Student: A methionine on the DNA/RNA-binding protein Alba sits where two helices of this 87-residue minibinder meet the target. What does the surface around it want?

The target is: MTEATNAVLIGKKPIMNYVLACITNFHAGAKEVSIKARGRSISRAIDVAEVVRHRFLPDAKIKRISIGTDQFLPMDSDEGTQGGTNVSTIEITLTR

The starting binder is: NEDDENGPEGRPMDDEEATRVIDSLPESIRQQLMAYVFKISAKGLSPKETRRAARAAAKKLHKRYPKASVPSLTRLLRLFLKFFANA

Predicted complex (target, then binder):
Amino acid sequence: MTEATNAVLIGKKPIMNYVLACITNFHAGAKEVSIKARGRSISRAIDVAEVVRHRFLPDAKIKRISIGTDQFLPMDSDEGTQGGTNVSTIEITLTR
Amino acid sequence: NEDDENGPEGRPMDDEEATRVIDSLPESIRQQLMAYVFKISAKGLSPKETRRAARAAAKKLHKRYPKASVPSLTRLLRLFLKFFANA
């Protein structure tokens, strides 16, 4: 349960930044790298995984793809009162 | 950025341009490019030294794959090296 997985969180930076983060983790000896994204960044996470696999590390494999939903608790925001927000999530785990 | 490090010499390369350059490279050249990135980043160079090392690596890559221009390779290498400086 205390497995240390190197995670790359996909945000608004250029896709190559996230590709490089994945490659750097593998170069440093990581056996697995997880690519995580939420909402609109999900398609970018898939792009990152595919660029890593097809352009840089052809021996890397997709070990697991997990999808889910995160929720923001309504009680934590007076401005967004009672309106829960659901955000789709993805985690793509690459292994070498 | 207003610093001299990002002056008129080096315009940032966006995702579309970086992807196009990478897609144009054979796998072996992409691997050599990454090897240069890791080697240069490990040296702890100043920003000026890093830019010069990137240009030198680009010239070596160009000799192995003349279809890729030195300016395009230099800008790609600098993009990757800036990631390690700021990450």
């Amino acid at each position: 349960m205390t497995e240390a997985t190197n995670a790359v969180l996909i945000g608004k930076k250029p896709i190559m930044n996230y590709v490089l983060a994945c490659i750097t983790n593998f170069h440093a000896g990581a056996k697995e790298v997880s690519i995580k994204a939420r909402g609109r960044s999900i398609s970018r996470a898939i792009d990152v995984a595919e660029v890593v696999r097809h352009r840089f590390l052809p021996d890397a494999k997709i070990k697991r793809i997990s999808i889910g939903t995160d929720q923001f608790l309504p009680m934590d925001s007076d401005e967004g009162t009672q309106g829960g927000t659901n955000v789709s999530t993805i985690e793509i785990t690459l292994t070498r | 950025n207003e610093d001299d490090e990002n002056g008129p010499e080096g315009r940032p390369m966006d995702d579309e341009e970086a992807t196009r350059v990478i897609d144009s490279l054979p796998e072996s050249i992409r691997q050599q490019l990454m090897a240069y990135v890791f080697k240069i980043s490990a040296k702890g160079l100043s920003p000026k030294e890093t830019r010069r090392a990137a240009r030198a690596a680009a010239k070596k890559l160009h000799k192995r794959y003349p279809k890729a221009s030195v300016p395009s390779l230099t800008r790609l290498l600098r993009l990757f090296l800036k990631f390690f400086a700021n990450a």

Tutor: The structures and binding effects here are all computed rather than measured, each a judgment from how a prediction model rates the interface. Every step is compared with the baseline, the best design so far.

Student: The binder's Phe80, on helix 4, rests against Alba's Met16, Leu20 and Phe56. Tighter or looser binding with tyrosine in its place?

Tutor: Much looser, by prediction, and no reliable bound arrangement emerges. That greasy patch probably offers the added hydroxyl no partner.

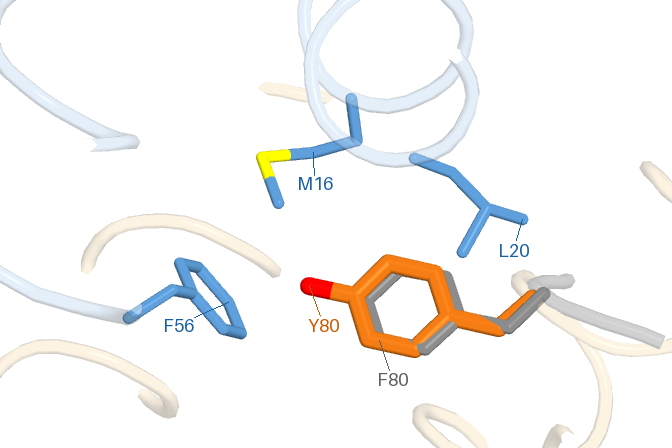
Tyrosine (orange) in place of Phe80 (gray), with Alba's Met16, Leu20 and Phe56 (blue). The close-ups each come from a single predicted structure, whose polar contacts are dashed; the discussion ignores those that don't recur across predictions.

Student: Asp15, on binder helix 1, touches Alba's Pro14 and Ile15 and hydrogen-bonds to the backbone of Ile15 and Met16. Does tryptophan in its place weaken binding?

Tutor: Yes, predicted binding is weaker, and the binder's placement becomes uncertain. Aspartate likely caps the exposed backbone at the start of Alba's helix, which tryptophan cannot do.

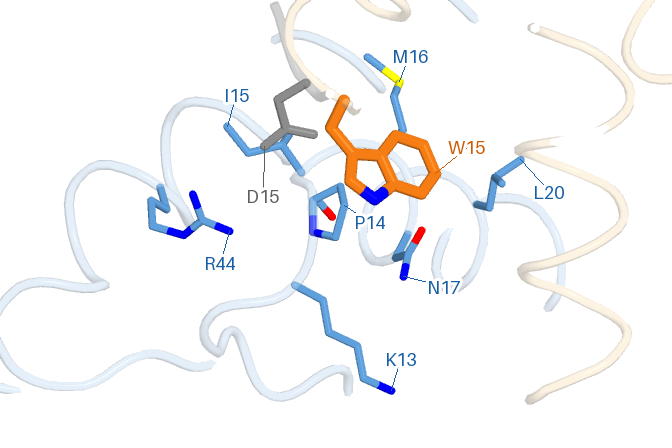
Tryptophan in place of Asp15, overlaid on the earlier pose near Alba's Pro14, Ile15 and Met16.

Student: Would I regret ordering alanine in place of Phe38, the helix 2 residue lying against Alba's Ile23 and His27?

Tutor: Probably; modelled binding gets far worse. There is no dependable pose, but a methyl group presumably cannot cover what the ring does.

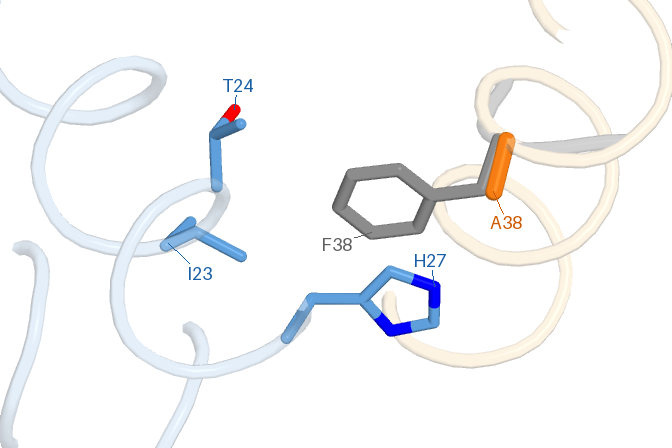
Alanine in place of Phe38, overlaid on the earlier pose near Alba's Ile23, Thr24 and His27.

Student: Thr19, on binder helix 1, only grazes Alba's Met16. Tighter or looser with leucine there?

Tutor: Tighter, as computed, so this becomes the baseline. Leucine meets Alba's Met16 and Val51, probably burying more hydrophobic surface. Elsewhere, the binder's Glu27 leaves Alba's Pro58, and its Arg30 no longer sits close to the like charge of Alba's Arg55.

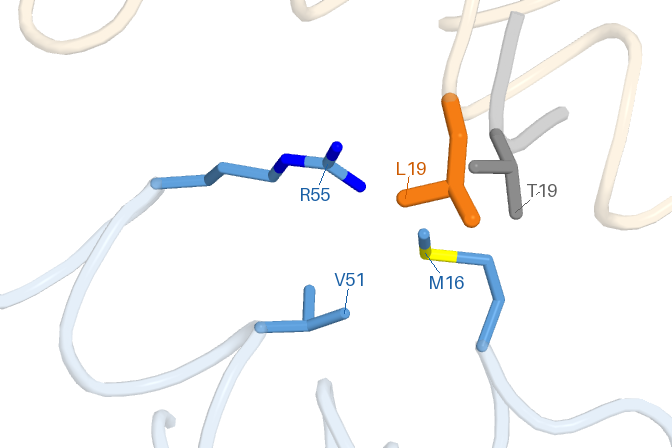
Leucine in place of Thr19, with Alba's Met16, Val51 and Arg55.

Student: Is the binder weaker with isoleucine in place of Phe83, which reaches from helix 4 to Alba's Asn17, Leu20 and Ala21?

Tutor: It is predicted to be far stronger, in fact, and the mutation is kept. Isoleucine retains Asn17 and Leu20 and trades Ala21 for Met16. Its compact, branched shape may fit better beside the methionine.

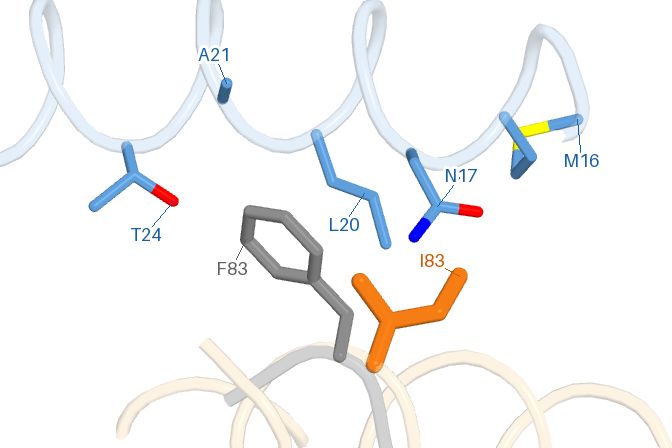
Isoleucine in place of Phe83, with Alba's Met16, Asn17, Leu20 and Ala21.

Student: Would I regret serine in place of Asp15, with its two hydrogen bonds to Alba's backbone?

Tutor: Probably; expected binding gets worse. Serine keeps the bond to Met16 but loses the contacts with Pro14 and Ile15. It seems a less complete cap, and it lacks the negative charge that suits a helix's start.

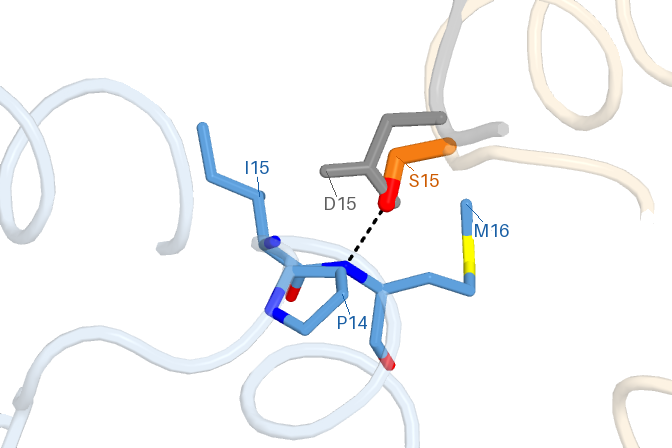
Serine in place of Asp15, with Alba's Pro14, Ile15 and Met16.

Student: Arg30, on binder helix 2, hydrogen-bonds to the backbone of Alba's Arg55. Tighter or looser with tryptophan instead?

Tutor: Far looser in the model, with no trustworthy placement. A rigid ring probably cannot reach the backbone as the long, flexible arginine does.

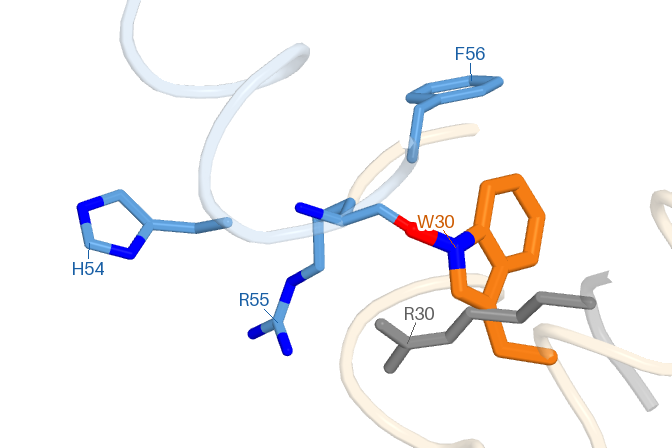
Tryptophan in place of Arg30, with Alba's His54, Arg55 and Phe56.

Student: Ile22, on binder helix 1, nestles against Alba's Met16, Arg55 and Phe56. Does phenylalanine in its place make a weaker binder?

Tutor: Yes, a much weaker one is predicted. The complex is too uncertain to read contacts from, though the ring may be too bulky here.

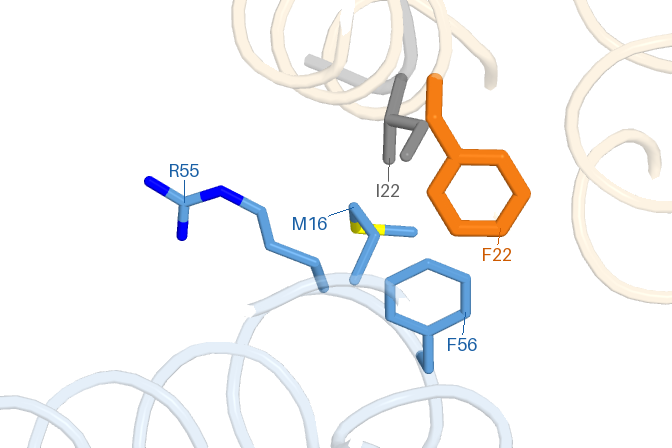
Phenylalanine in place of Ile22, with Alba's Met16, Arg55 and Phe56.

Student: And the smaller threonine in place of Ile22, facing those same residues: would I regret that?

Tutor: Probably; computed binding falls sharply, again without a settled pose. Threonine is branched like isoleucine but polar, so the two steps suggest that both size and hydrophobicity matter.

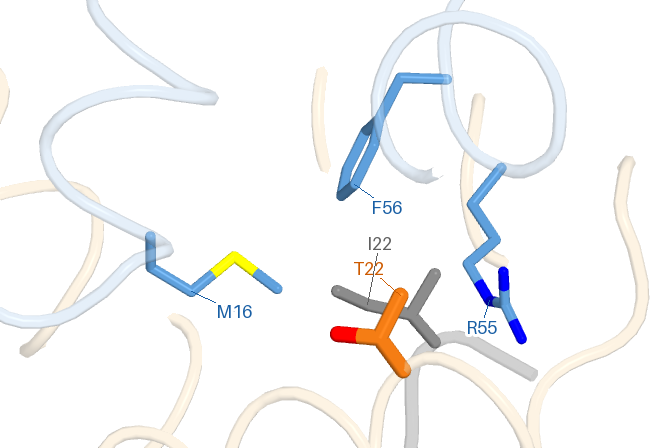
Threonine in place of Ile22, with Alba's Met16, Arg55 and Phe56.

Student: In this baseline, Phe38 covers Alba's Ile23, Thr24 and His27. Tighter or looser with aspartate in its place?

Tutor: Much looser, the prediction says. Aspartate merely brushes His27, although the binder's Phe84 picks up Alba's Leu20. A short, charged group is likely poor cover for this partly nonpolar surface.

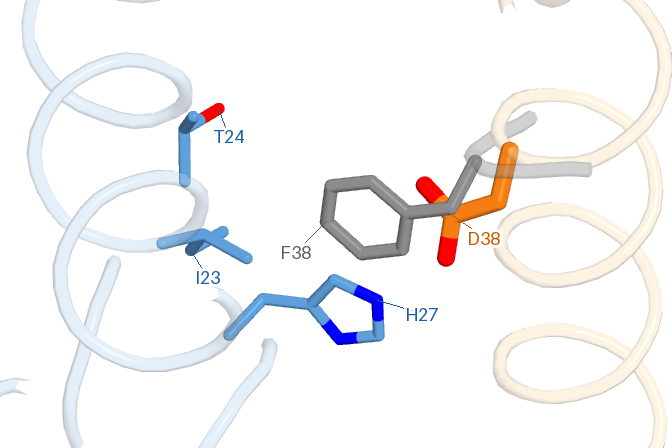
Aspartate in place of Phe38, with Alba's Ile23, Thr24 and His27.

Student: Does binding weaken with asparagine in place of Ile83, which touches Alba's Met16, Asn17 and Leu20?

Tutor: Yes, greatly, as modelled. Asparagine hydrogen-bonds to Asn17 and still touches Leu20, but lets go of Met16. The binder's Ala18 and Leu79 now reach that methionine, and its Phe84 reaches Leu20, yet these gains apparently cannot replace isoleucine's nonpolar fit.

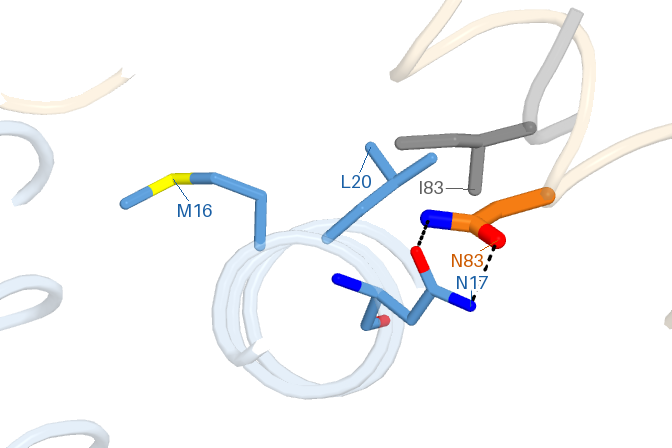
Asparagine in place of Ile83, with Alba's Met16, Asn17 and Leu20.

Student: Would I regret lysine in place of Phe84, the helix 4 residue leaning on Alba's Thr24?

Tutor: No, predicted binding improves, and lysine joins the baseline. It lies against Alba's Leu20 instead, with no salt bridge. Perhaps its carbon chain covers the leucine while its charged tip stays in water.

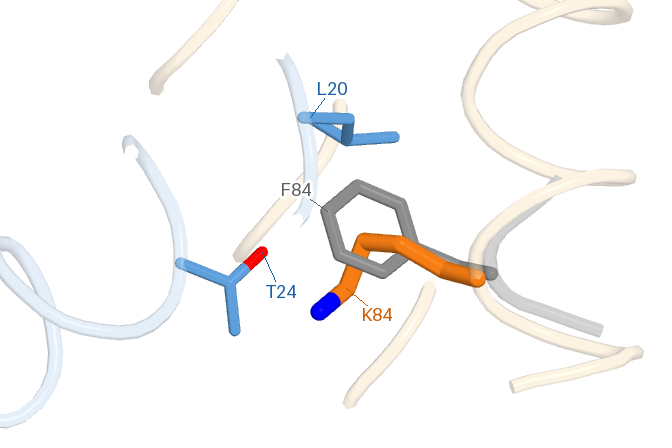
Lysine in place of Phe84, with Alba's Leu20 and Thr24.

Student: Tighter or looser with alanine in place of Leu19, which spans Alba's Met16 and Val51?

Tutor: Far looser, by computation. Alanine only skims Alba's Met16 and Arg55, though the binder's Ala18 gains contact with Met16. Like threonine, it seems too short to reach Val51.

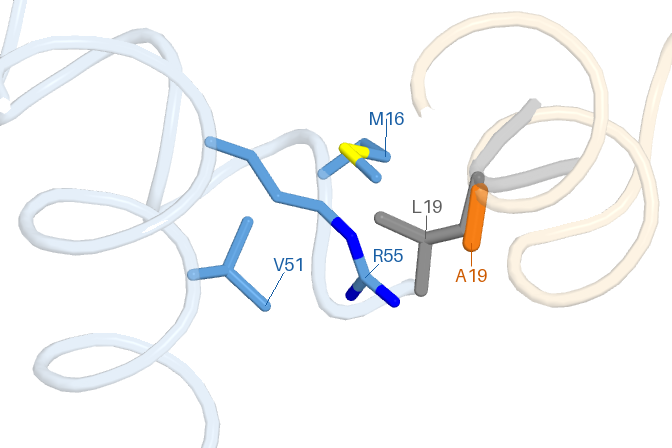
Alanine in place of Leu19, with Alba's Met16, Val51 and Arg55.

Student: Ala56, on binder helix 3, makes no lasting contact with Alba. Is the binder weaker with lysine there?

Tutor: Not weaker, just about equivalent in the prediction, so the baseline stands. Lysine finds no regular partner on Alba either, which likely explains it.

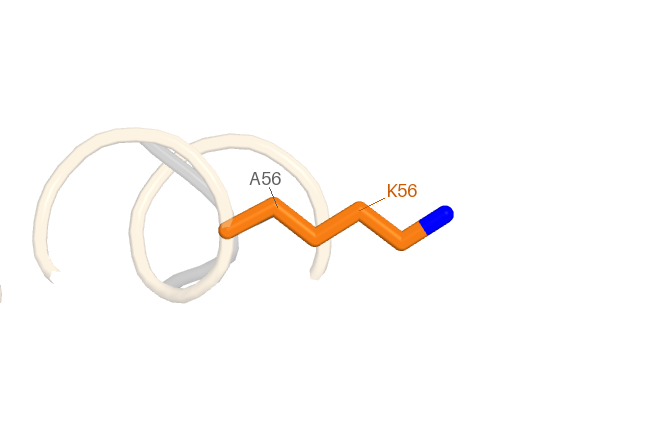
Lysine in place of Ala56, with no Alba residue near enough to show.

Student: Would I regret isoleucine in place of Phe38, over Alba's Ile23, Thr24 and His27?

Tutor: Probably; modelled binding gets worse. Isoleucine holds only His27. Taken with alanine and aspartate, this suggests that hydrophobic bulk helps, but spanning the patch takes a broad ring.

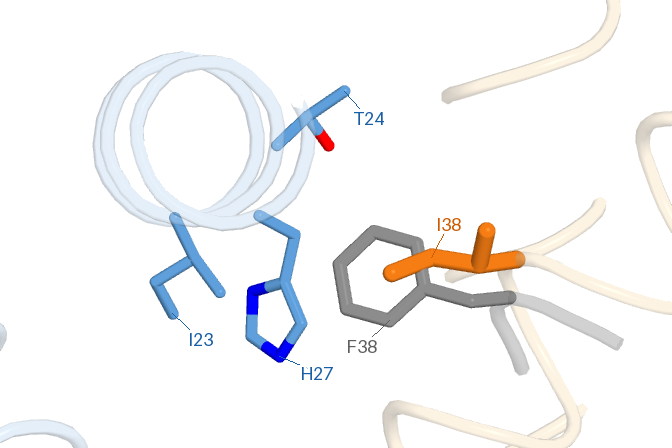
Isoleucine in place of Phe38, with Alba's Ile23, Thr24 and His27.

Student: Phe80 still sits on Alba's Met16, Leu20 and Phe56. Tighter or looser with tyrosine in its place on the present baseline?

Tutor: Again predicted to be much looser. This time tyrosine touches the same residues, so the contacts don't explain the loss. The cost of burying a hydroxyl remains a plausible cause.

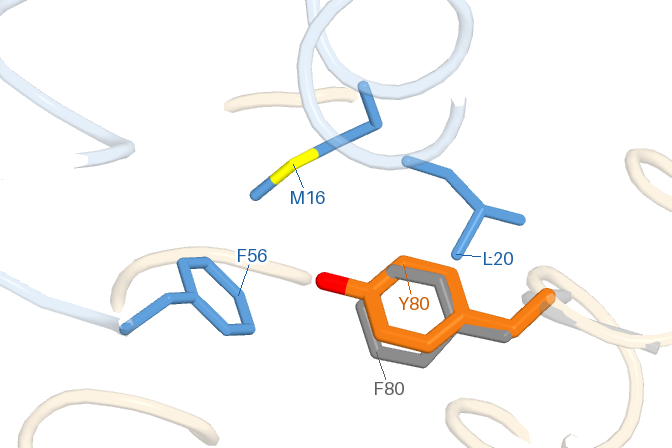
Tyrosine in place of Phe80, with Alba's Met16, Leu20 and Phe56.

Student: Does phenylalanine in place of Asp15, the partner of Alba's Pro14, Ile15 and Met16, weaken binding?

Tutor: Yes, by a large computed margin. The ring touches Ile15 and Met16 but makes neither backbone hydrogen bond, and the binder's Leu19 loses Met16. As with tryptophan and serine, losing the full cap is the likely problem.

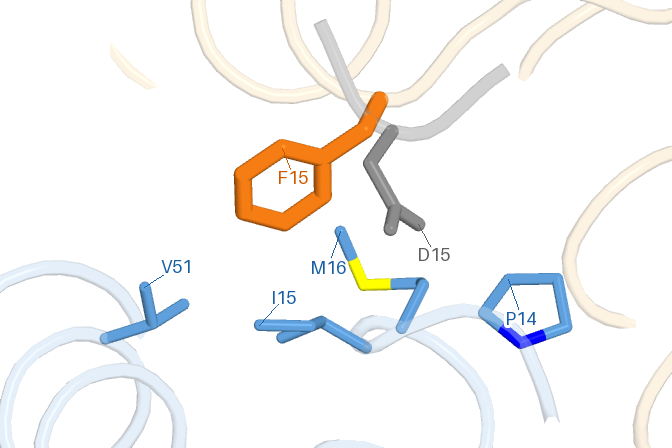
Phenylalanine in place of Asp15, with Alba's Pro14, Ile15, Met16 and Val51.

Student: Would I regret methionine in place of Gln32, a helix 2 residue with no consistent hold on Alba?

Tutor: Not really; expected binding is about unchanged, and the mutation is not kept. Methionine makes no steady contact either, so this position seems to lie outside the interface.

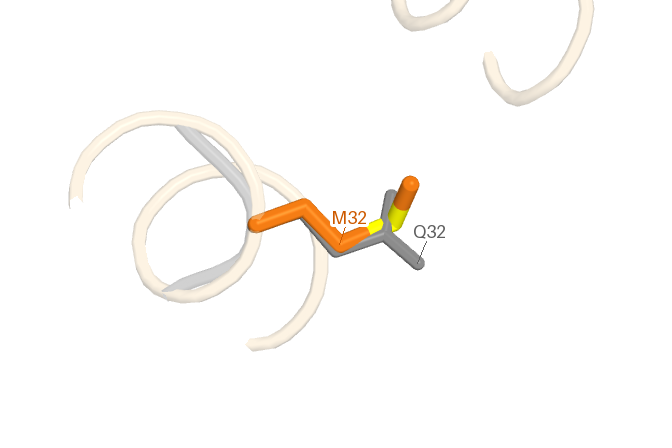
Methionine in place of Gln32, with no Alba residue near enough to show.

Student: Which design comes out best overall?

Tutor: The one with leucine in place of Thr19, isoleucine in place of Phe83 and lysine in place of Phe84. It is predicted to bind far better than the start, with a confidently modelled interface.

Its sequence is: NEDDENGPEGRPMDDEEALRVIDSLPESIRQQLMAYVFKISAKGLSPKETRRAARAAAKKLHKRYPKASVPSLTRLLRLFLKIKANA

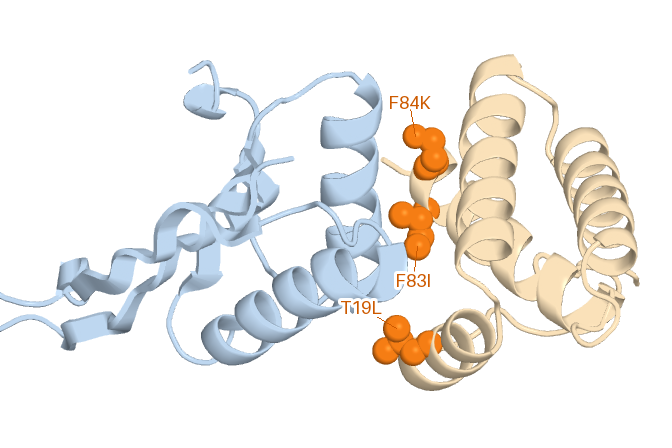
The final complex, with Alba pale blue, the binder pale orange and the side chains that differ from the start as orange spheres.

Student: So what does Alba want from a binder?

Tutor: The predictions favor closely fitted hydrophobic side chains around Alba's Met16, Leu20, Val51 and Phe56. On the binder, that means leucine's reach at 19, isoleucine at 22 and 83, and phenylalanine at 80, with Met34 also touching Phe56, though it is never varied. Phe38 supplies a broad ring over Alba's Ile23, Thr24 and His27, while lysine is preferred to phenylalanine at 84.

Polar groups frame that core. The binder's Asp15 and Arg30 hydrogen-bond to Alba's backbone, and its Asp23, also never varied, forms a salt bridge with Alba's Arg55. The predictions argue against giving up those backbone bonds, shrinking binder positions 19 or 38, putting a ring at 22 or 83, or bringing polar groups to 22, 38, 80 or 83.